A binder for this site on a bacterial DUF427 domain-containing protein faced a mixed surface, where aromatic rings lay among charged side chains and loops. It had to cover the rings while accommodating polar groups that would otherwise be satisfied by water. The structures and outcomes below were all computed, so each statement about binding is an in silico prediction rather than a measurement.

Target sequence: MSDKSHKATAYLDDKVIAKTDAAVFLEGNYYFPKEDVSLDYFGESSRTYTCPWKGLANYKHLQVDGKVVEDAAWTYQAPSKAAEEITGHIAFDQSLGIRVVAEA

Starting binder, a 90-residue minibinder: MSPEEREEYFDFLEEEAEELVRRLARDYPEFSEEERRAFLEKLRRSIRAMREAARRGDLERSRELMNEFYRMVNRYVEKFPDVVRAFIRP

In silico complex, binder last:
């Protein structure tokens, strides 16, 4: 099964917040192409995470219908070459009430 | 990643797999010792295969095996959410 072209839908509660035919699965997370997520849903966060091999991830807040979920998503804008396929993609923290459903 | 950095990553992943299973034993005793042992062996075998593929320069195969590893882990996210989510990082 290809790891570079998954159909995936992200939900906040019952609301669809992202849907794509082209999610990339990497280290247990589905990365959504930037063009398949609405930038209107996101606020900038100062929080970062540094992966030993992927590089620097910047977090984003999720803001939908007046609800704010802090640090709900992250993106790698300049990942290592080994992770270049997720450049600019968005992944979601499923521990924060976000559910990602993907077709196997 | 250099060959040395890849080895460090696989060492880290082995340690993380052992911790995952220790947390399952602590927090979810209904997941039996036999099931946990079988699960850990599957994780270890997968990491070993990733490492061997990377050592022979087959980085595409190593990446495919990494995805299989995380698919094994993701099967348990609904049953053991706190433990599995702590294992899966950005």
């Amino acid at each position: 099964m290809s790891d570079k072209s998954h159909k995936a839908t992200a939900y906040l509660d019952d609301k669809v917040i992202a849907k794509t035919d082209a999610a990339v699965f990497l280290e247990g997370n589905y990365y959504f192409p930037k063009e398949d997520v609405s930038l209107d849903y996101f606020g900038e966060s100062s929080r970062t995470y540094t992966c030993p091999w992927k590089g620097l991830a910047n977090y984003k807040h999720l803001q939908v219908d007046g609800k704010v979920v802090e640090d709900a998503a992250w993106t790698y804008q300049a990942p290592s070459k080994a992770a270049e396929e997720i450049t600019g993609h968005i992944a979601f923290d499923q521990s924060l009430g976000i559910r990602v459903v993907a077709e196997a | 990643m250099s060959p040395e950095e890849r080895e460090e990553y696989f060492d880290f992943l082995e340690e993380e797999a052992e911790e995952l299973v220790r947390r399952l034993a602590r927090d979810y005793p209904e997941f039996s010792e036999e099931e946990r042992r079988a699960f850990l062996e599957k994780l270890r075998r997968s990491i070993r295969a990733m490492r061997e593929a990377a050592r022979r320069g087959d980085l595409e195969r190593s990446r495919e095996l990494m995805n299989e590893f995380y698919r094994m882990v993701n099967r348990y996210v609904e049953k053991f959410p706190d433990v599995v989510r702590a294992f899966i990082r950005p």

The binder's third helix lay along target residues Phe25 to Gly28. Its N-terminal region met target Trp53, and its C-terminal tail reached Asn29, Tyr49 and Trp74. All mutations were made in the binder, each time on the best design so far, called the working design.

## Trial 1: Y70W and R89K

Y70W with R89K left predicted affinity about the same, and neither was kept. Trp70 covered target Phe25, Glu27 and Gly28 as tyrosine had, while Lys89 preserved the tail's backbone hydrogen bond to target Asn29. Both replacements conserved the original chemistry, aromatic in one case and cationic in the other.

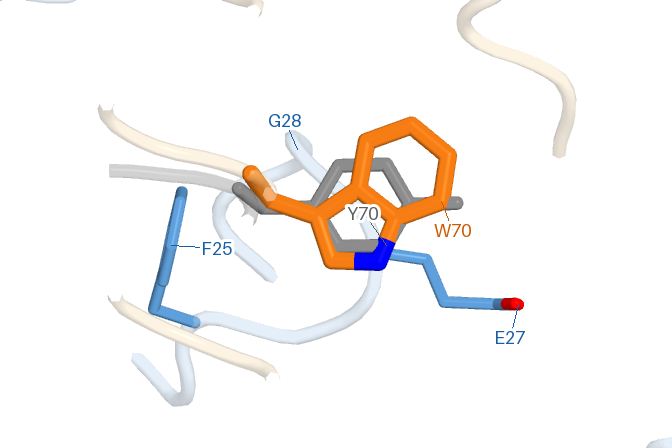
Y70W beside target Phe25, Glu27 and Gly28, with the old side chain gray, the new one orange and target residues blue. These views use one predicted model apiece and draw its polar contacts as dashes; the description keeps to bonds found in a majority of the models.

## Trial 2: E64H and Y70K

E64H with Y70K made a far poorer predicted binder, which could not be placed reliably on the target. Glu64 had made no lasting contact, whereas Tyr70 had covered target Phe25, Glu27 and Gly28. Exchanging that ring for a flexible cation was the likelier cause, though the pairing prevented a firm assignment.

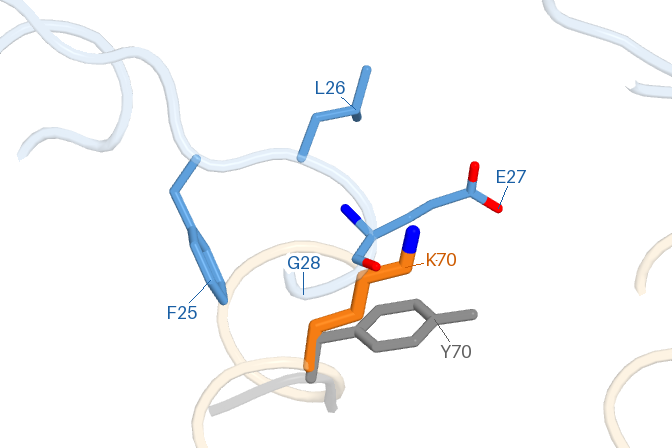
Y70K, overlaid on the earlier pose, with target Phe25 to Gly28.

## Trial 3: R63H and R89S

With R63H and R89S, predicted affinity fell sharply. Arg63 had rested against target Leu26 and formed a salt bridge with Glu85; the shorter, largely neutral histidine did neither, only grazing Trp53 and Ala82. Ser89 retained the backbone bond to target Asn29, which pointed toward position 63 as the source of the loss.

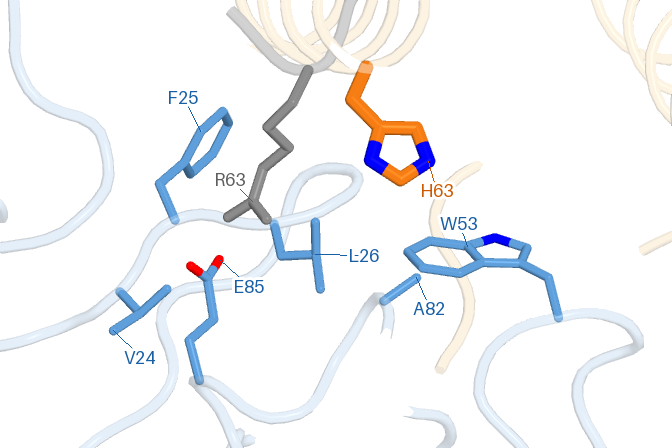
R63H near target Leu26, Trp53, Ala82 and Glu85.

## Trial 4: R89A and P90Y

The variant bearing R89A and P90Y was predicted to bind far more weakly, and its placement was uncertain. Pro90 had nestled against target Tyr49 and Trp74, its backbone hydrogen-bonded to Lys54 and Tyr76. Tyrosine may have been too bulky there, although removal of the Arg89 side chain could also have contributed.

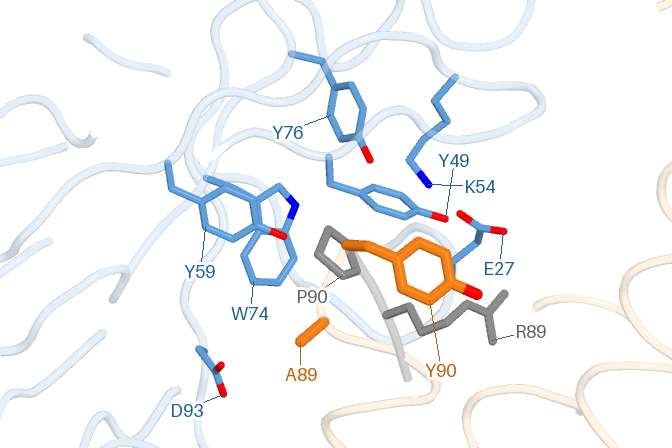
R89A and P90Y with target Tyr49, Lys54, Trp74 and Tyr76.

## Trial 5: Y9L and R85V

Predicted affinity dropped steeply with Y9L and R85V. In the first helix, Tyr9 had hydrogen-bonded to target Glu27 and leaned on Trp53, but leucine held neither contact. Val85, in the fourth helix, still met target Gln94 and Ser95, so the missing tyrosine seemed the larger loss.

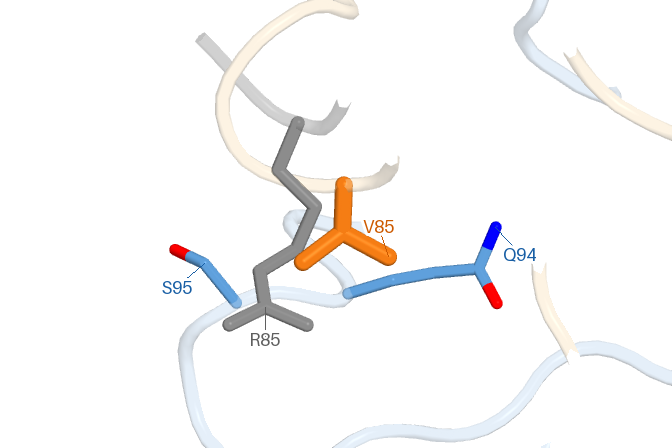
R85V beside target Gln94 and Ser95.

## Trial 6: N67F

N67F alone produced a much poorer predicted binder, with no dependable binding geometry. Asn67, in the third helix, had touched target Phe25 and hydrogen-bonded to Asp3. Despite the aromatic neighbour, the space probably could not accommodate a large nonpolar ring.

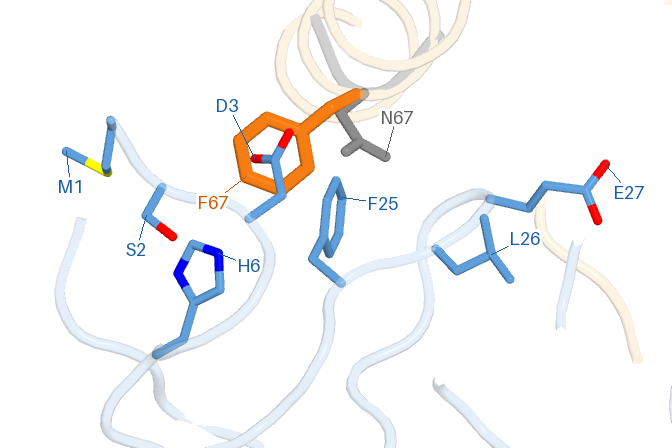
N67F, overlaid on the earlier pose, near target Asp3 and Phe25.

## Trial 7: M1L and Y70H

Combining M1L with Y70H lowered predicted affinity greatly and left the complex poorly defined. The binder's Met1 had lain against target Trp53, and Tyr70 across Phe25, Glu27 and Gly28. Histidine's smaller, more polar ring may have covered that stretch inadequately, but branching at position 1 was not excluded as a cause.

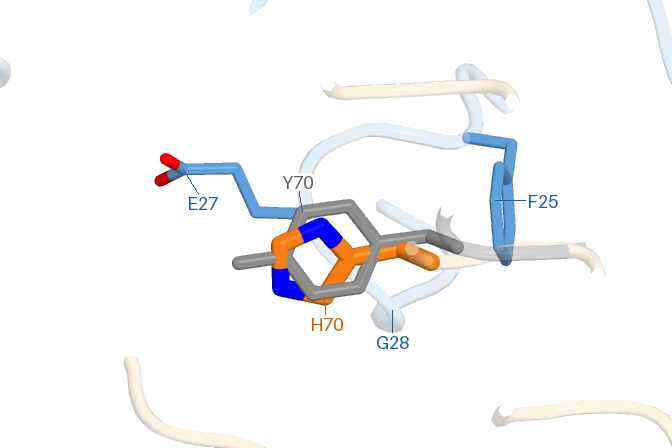
Y70H with target Phe25, Glu27 and Gly28.

## Trial 8: R85Q and R89H

R85Q and R89H gave a poorer predicted binder. Gln85 stayed against target Gln94 and Ser95, even adding a hydrogen bond to the Ser95 backbone, and His89 kept its backbone bond to Asn29. These contacts did not explain the decline.

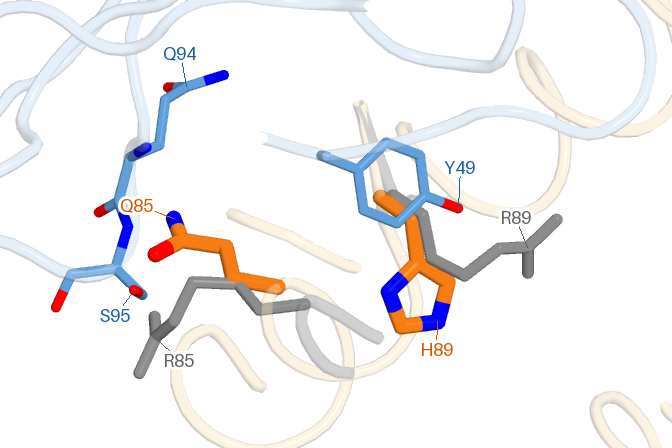
R85Q and R89H with target Tyr49, Gln94 and Ser95.

## Trial 9: R85E and I88R

After R85E and I88R, the design was predicted to bind much more weakly, and no trustworthy arrangement emerged. One mutation reversed the charge beside target Gln94 and Ser95; the other put a long cation where isoleucine had covered Gly28. Either could have been disruptive.

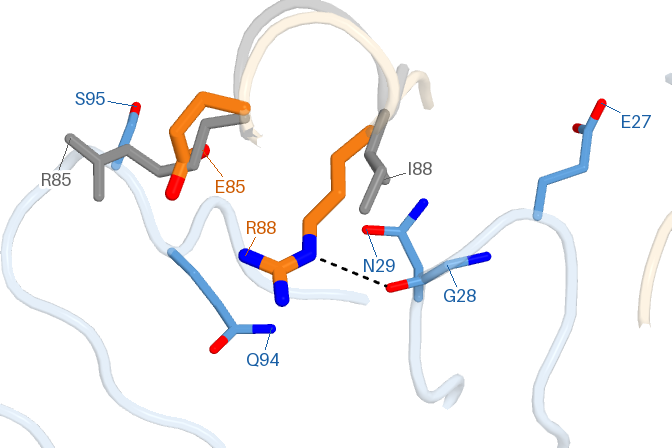
R85E and I88R with target Gly28, Gln94 and Ser95.

## Trial 10: N67D

N67D raised predicted affinity greatly and became the working design. Aspartate, nearly identical in shape to asparagine, stayed against target Phe25. Both position 67 and Arg71 lost their links to target Asp3, while Arg63 gained a hydrogen bond to the Phe25 backbone. The new charge may have disfavored contact with Asp3 and let the helix settle better along Phe25, though the contacts only partly explained so large a gain.

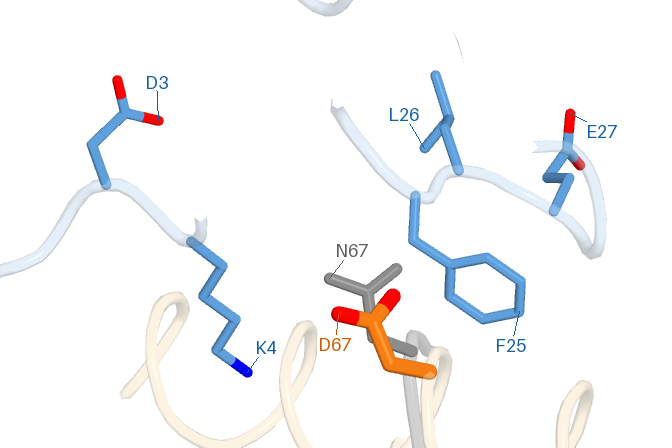
N67D near target Asp3, Lys4 and Phe25.

## Trial 11: N74L and R75D

Adding N74L and R75D yielded a better predicted binder, and both were carried forward with Asp67. On the third helix, Leu74 traded asparagine's hydrogen bond to the target Gly28 backbone for nonpolar contact with Phe25 and Gly28, and Arg71 gained a hydrogen bond to target Tyr30. Fuller burial of Phe25 was a plausible reason. Position 75 made no lasting contact before or after, but its charge reversal was not tested separately.

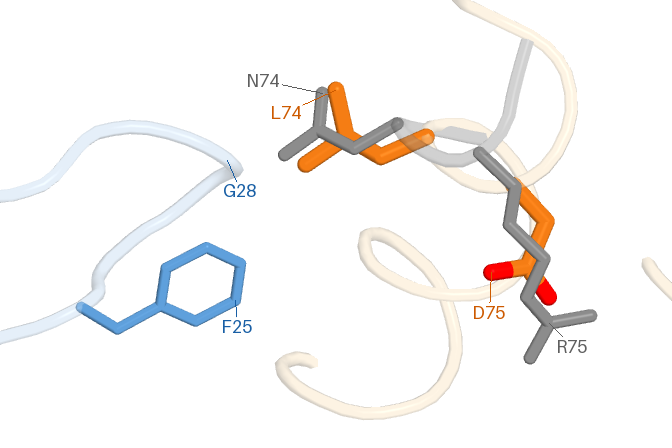
N74L and R75D with target Phe25 and Gly28.

## Trial 12: Y9R and Y70R

Y9R together with Y70R caused a large fall in predicted affinity. Arg9 formed a salt bridge with target Glu27, and Arg70 bonded to that residue's backbone but left Phe25. The binder shifted, breaking the bonds from Arg63 to target Phe25 and Glu85 and from Arg71 to Tyr30. Complementing one acid apparently could not repay the disturbed fit.

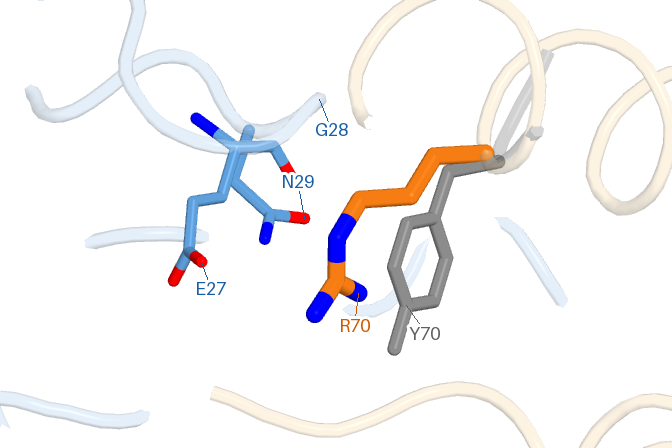
Y70R near target Glu27, Gly28 and Asn29, with the old binder overlaid on the new pose.

## Trial 13: Y70F

Y70F was predicted to bind about as tightly as the working design, which retained tyrosine. Phenylalanine covered the same target residues, Phe25, Glu27 and Gly28. This single mutation suggested that the hydroxyl contributed little and the ring did the work.

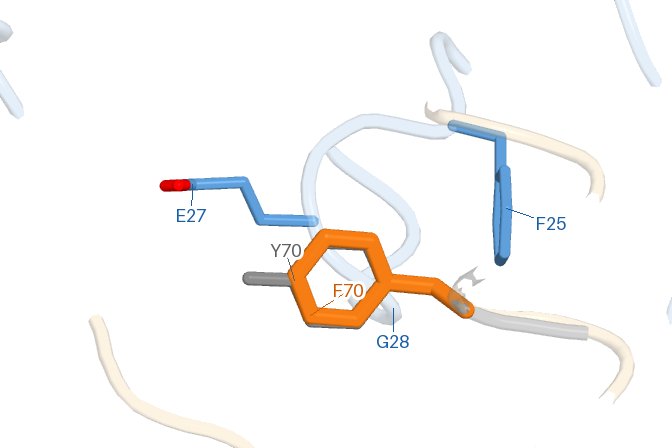
Y70F against target Phe25, Glu27 and Gly28.

## Trial 14: D67E and Y70K

The pair D67E and Y70K made a far poorer predicted binder whose position remained unresolved. Both original residues had touched target Phe25. Because lysine at 70 had also accompanied a large loss in trial 2, the result said little about lengthening the acid at 67.

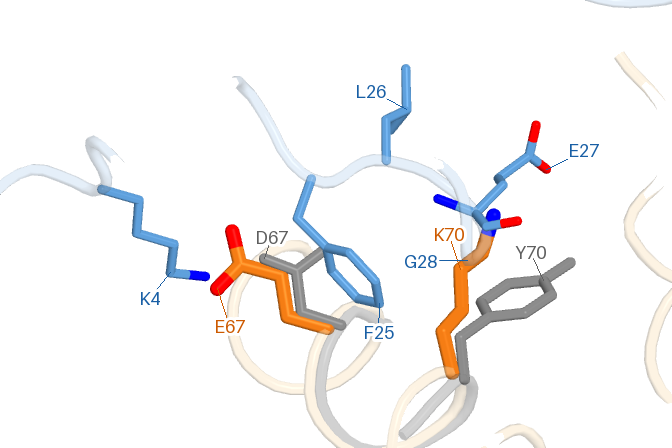
D67E and Y70K, overlaid on the earlier pose, near target Lys4, Phe25 and Glu27.

## Trial 15: E64D and P90G

Predicted affinity fell with E64D and P90G. Glu64 had only brushed the target's Met1, and aspartate made no lasting contact. Gly90 kept the backbone bonds to target Lys54 and Tyr76 but gave up proline's contact with Tyr49 and Trp74. The tail rearranged and Tyr70 left target Phe25, consistent with proline acting as a rigid anchor.

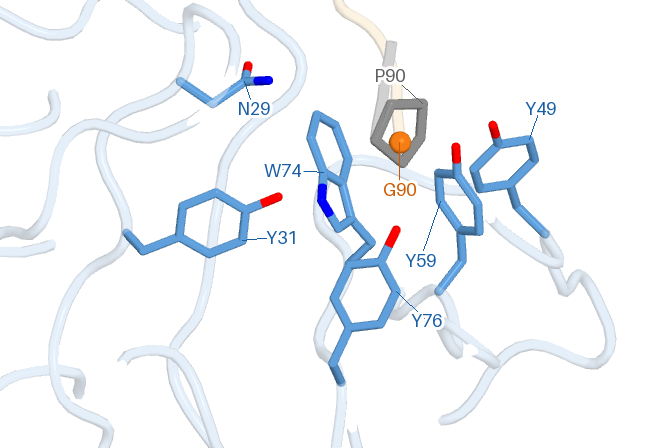
P90G among target Tyr49, Trp74 and Tyr76.

## Trial 16: R71E

R71E made no appreciable difference to predicted affinity and was not adopted. Glutamate lost the hydrogen bond to target Tyr30 but still lay against Phe25, while binder Glu64 picked up contact with target Ser2. Neither that bond nor the positive charge appeared essential.

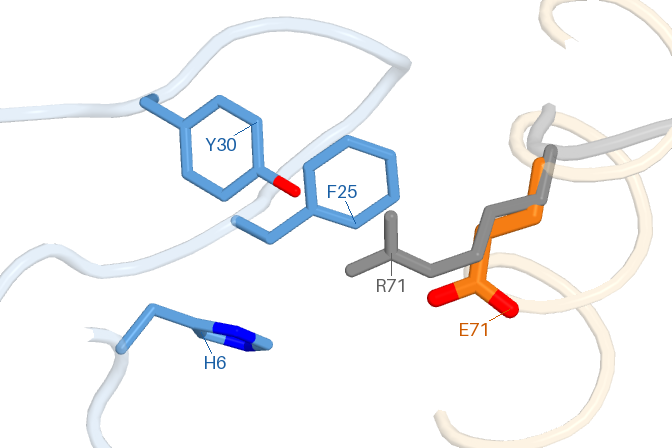
R71E near target His6, Phe25 and Tyr30.

## Trial 17: P3E and R71E

With P3E and R71E, predicted affinity held level, and the working design stood. Position 3, in the first helix, made no persistent target contact as either residue. Glu71 again touched target Phe25 without bonding to Tyr30, supporting the tolerance seen before.

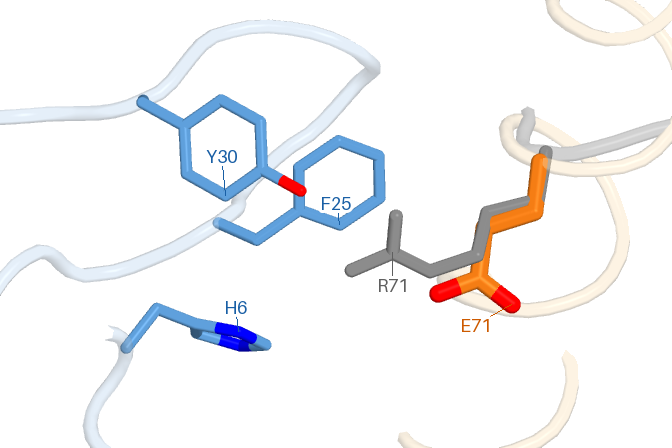
R71E with target His6, Phe25 and Tyr30.

## Trial 18: Y9F and P90A

The design carrying Y9F and P90A was predicted to bind more weakly. Phe9 still met target Trp53 but, lacking a hydroxyl, lost the hydrogen bond to Glu27. Ala90 preserved proline's contacts, including those with target Tyr49 and Trp74. The missing bond or a more flexible tail could have accounted for the decline.

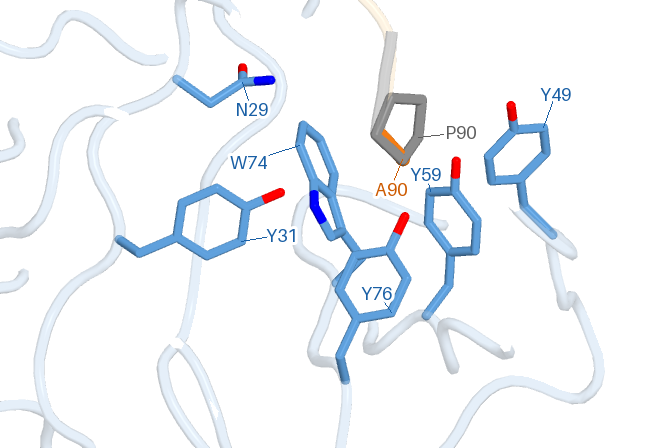
P90A among target Tyr49, Trp74 and Tyr76.

## Trial 19: M1Y

M1Y gave a poorer predicted binder. Tyrosine kept methionine's contact with target Trp53 and also reached Ala82, so lost contacts were not the explanation. A pliable side chain may simply have fitted better than a rigid ring.

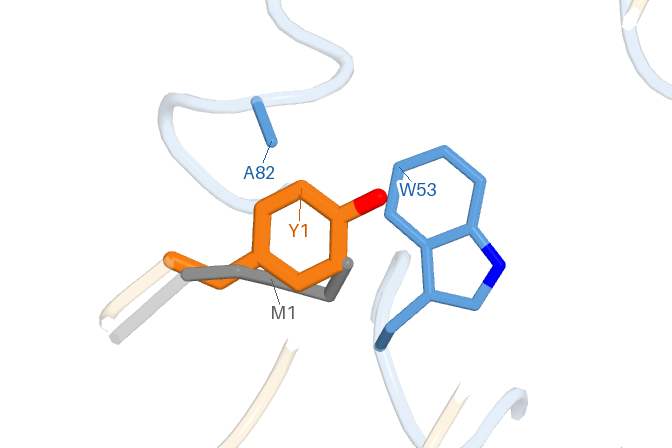
M1Y beside target Trp53 and Ala82.

## The resulting design

The best design came from trial 11 and carried N67D, N74L and R75D. It was predicted to bind far more tightly than the starting binder, with a confidently modelled interface.

Final sequence: MSPEEREEYFDFLEEEAEELVRRLARDYPEFSEEERRAFLEKLRRSIRAMREAARRGDLERSRELMDEFYRMVLDYVEKFPDVVRAFIRP

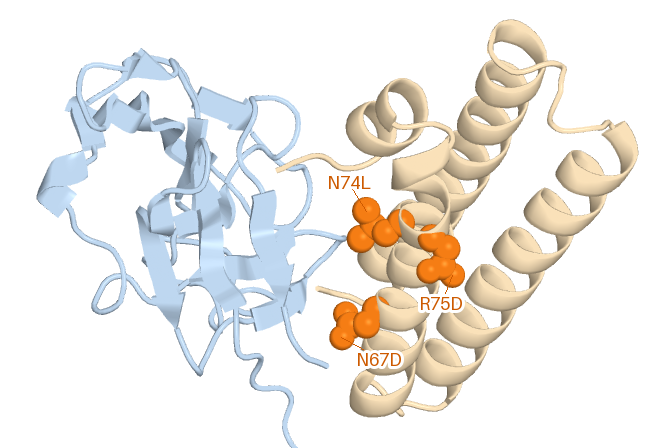
The final complex, with the target pale blue, the binder pale orange and side chains differing from the start as orange spheres.

## What the target wanted

The predictions favored close coverage of target Phe25 to Gly28 by the binder's third helix. This meant a compact aspartate at 67, tyrosine, phenylalanine or tryptophan at 70, and probably leucine at 74, which entered alongside Asp75. Position 71 tolerated either charge.

Around this core, the favored designs kept Arg63 for its salt bridge to target Glu85, Tyr9 to span Glu27 and Trp53, and Met1 against Trp53. In the tail they kept Ile88 over target Gly28 and Pro90 against Tyr49 and Trp74, with backbone bonds to Asn29, Lys54 and Tyr76. Arginine at 85 and a cation at 89 were also preferred, although most of these outer assignments rested on paired mutations.

The predictions argued against phenylalanine at 67 and tyrosine at 1 and, less directly, against lysine, arginine or histidine at 70 and any of the tested replacements for Tyr9 or Pro90. Extra hydrogen bonds and salt bridges did not reliably raise predicted affinity, and appeared to matter less than preserving the fit around target Phe25.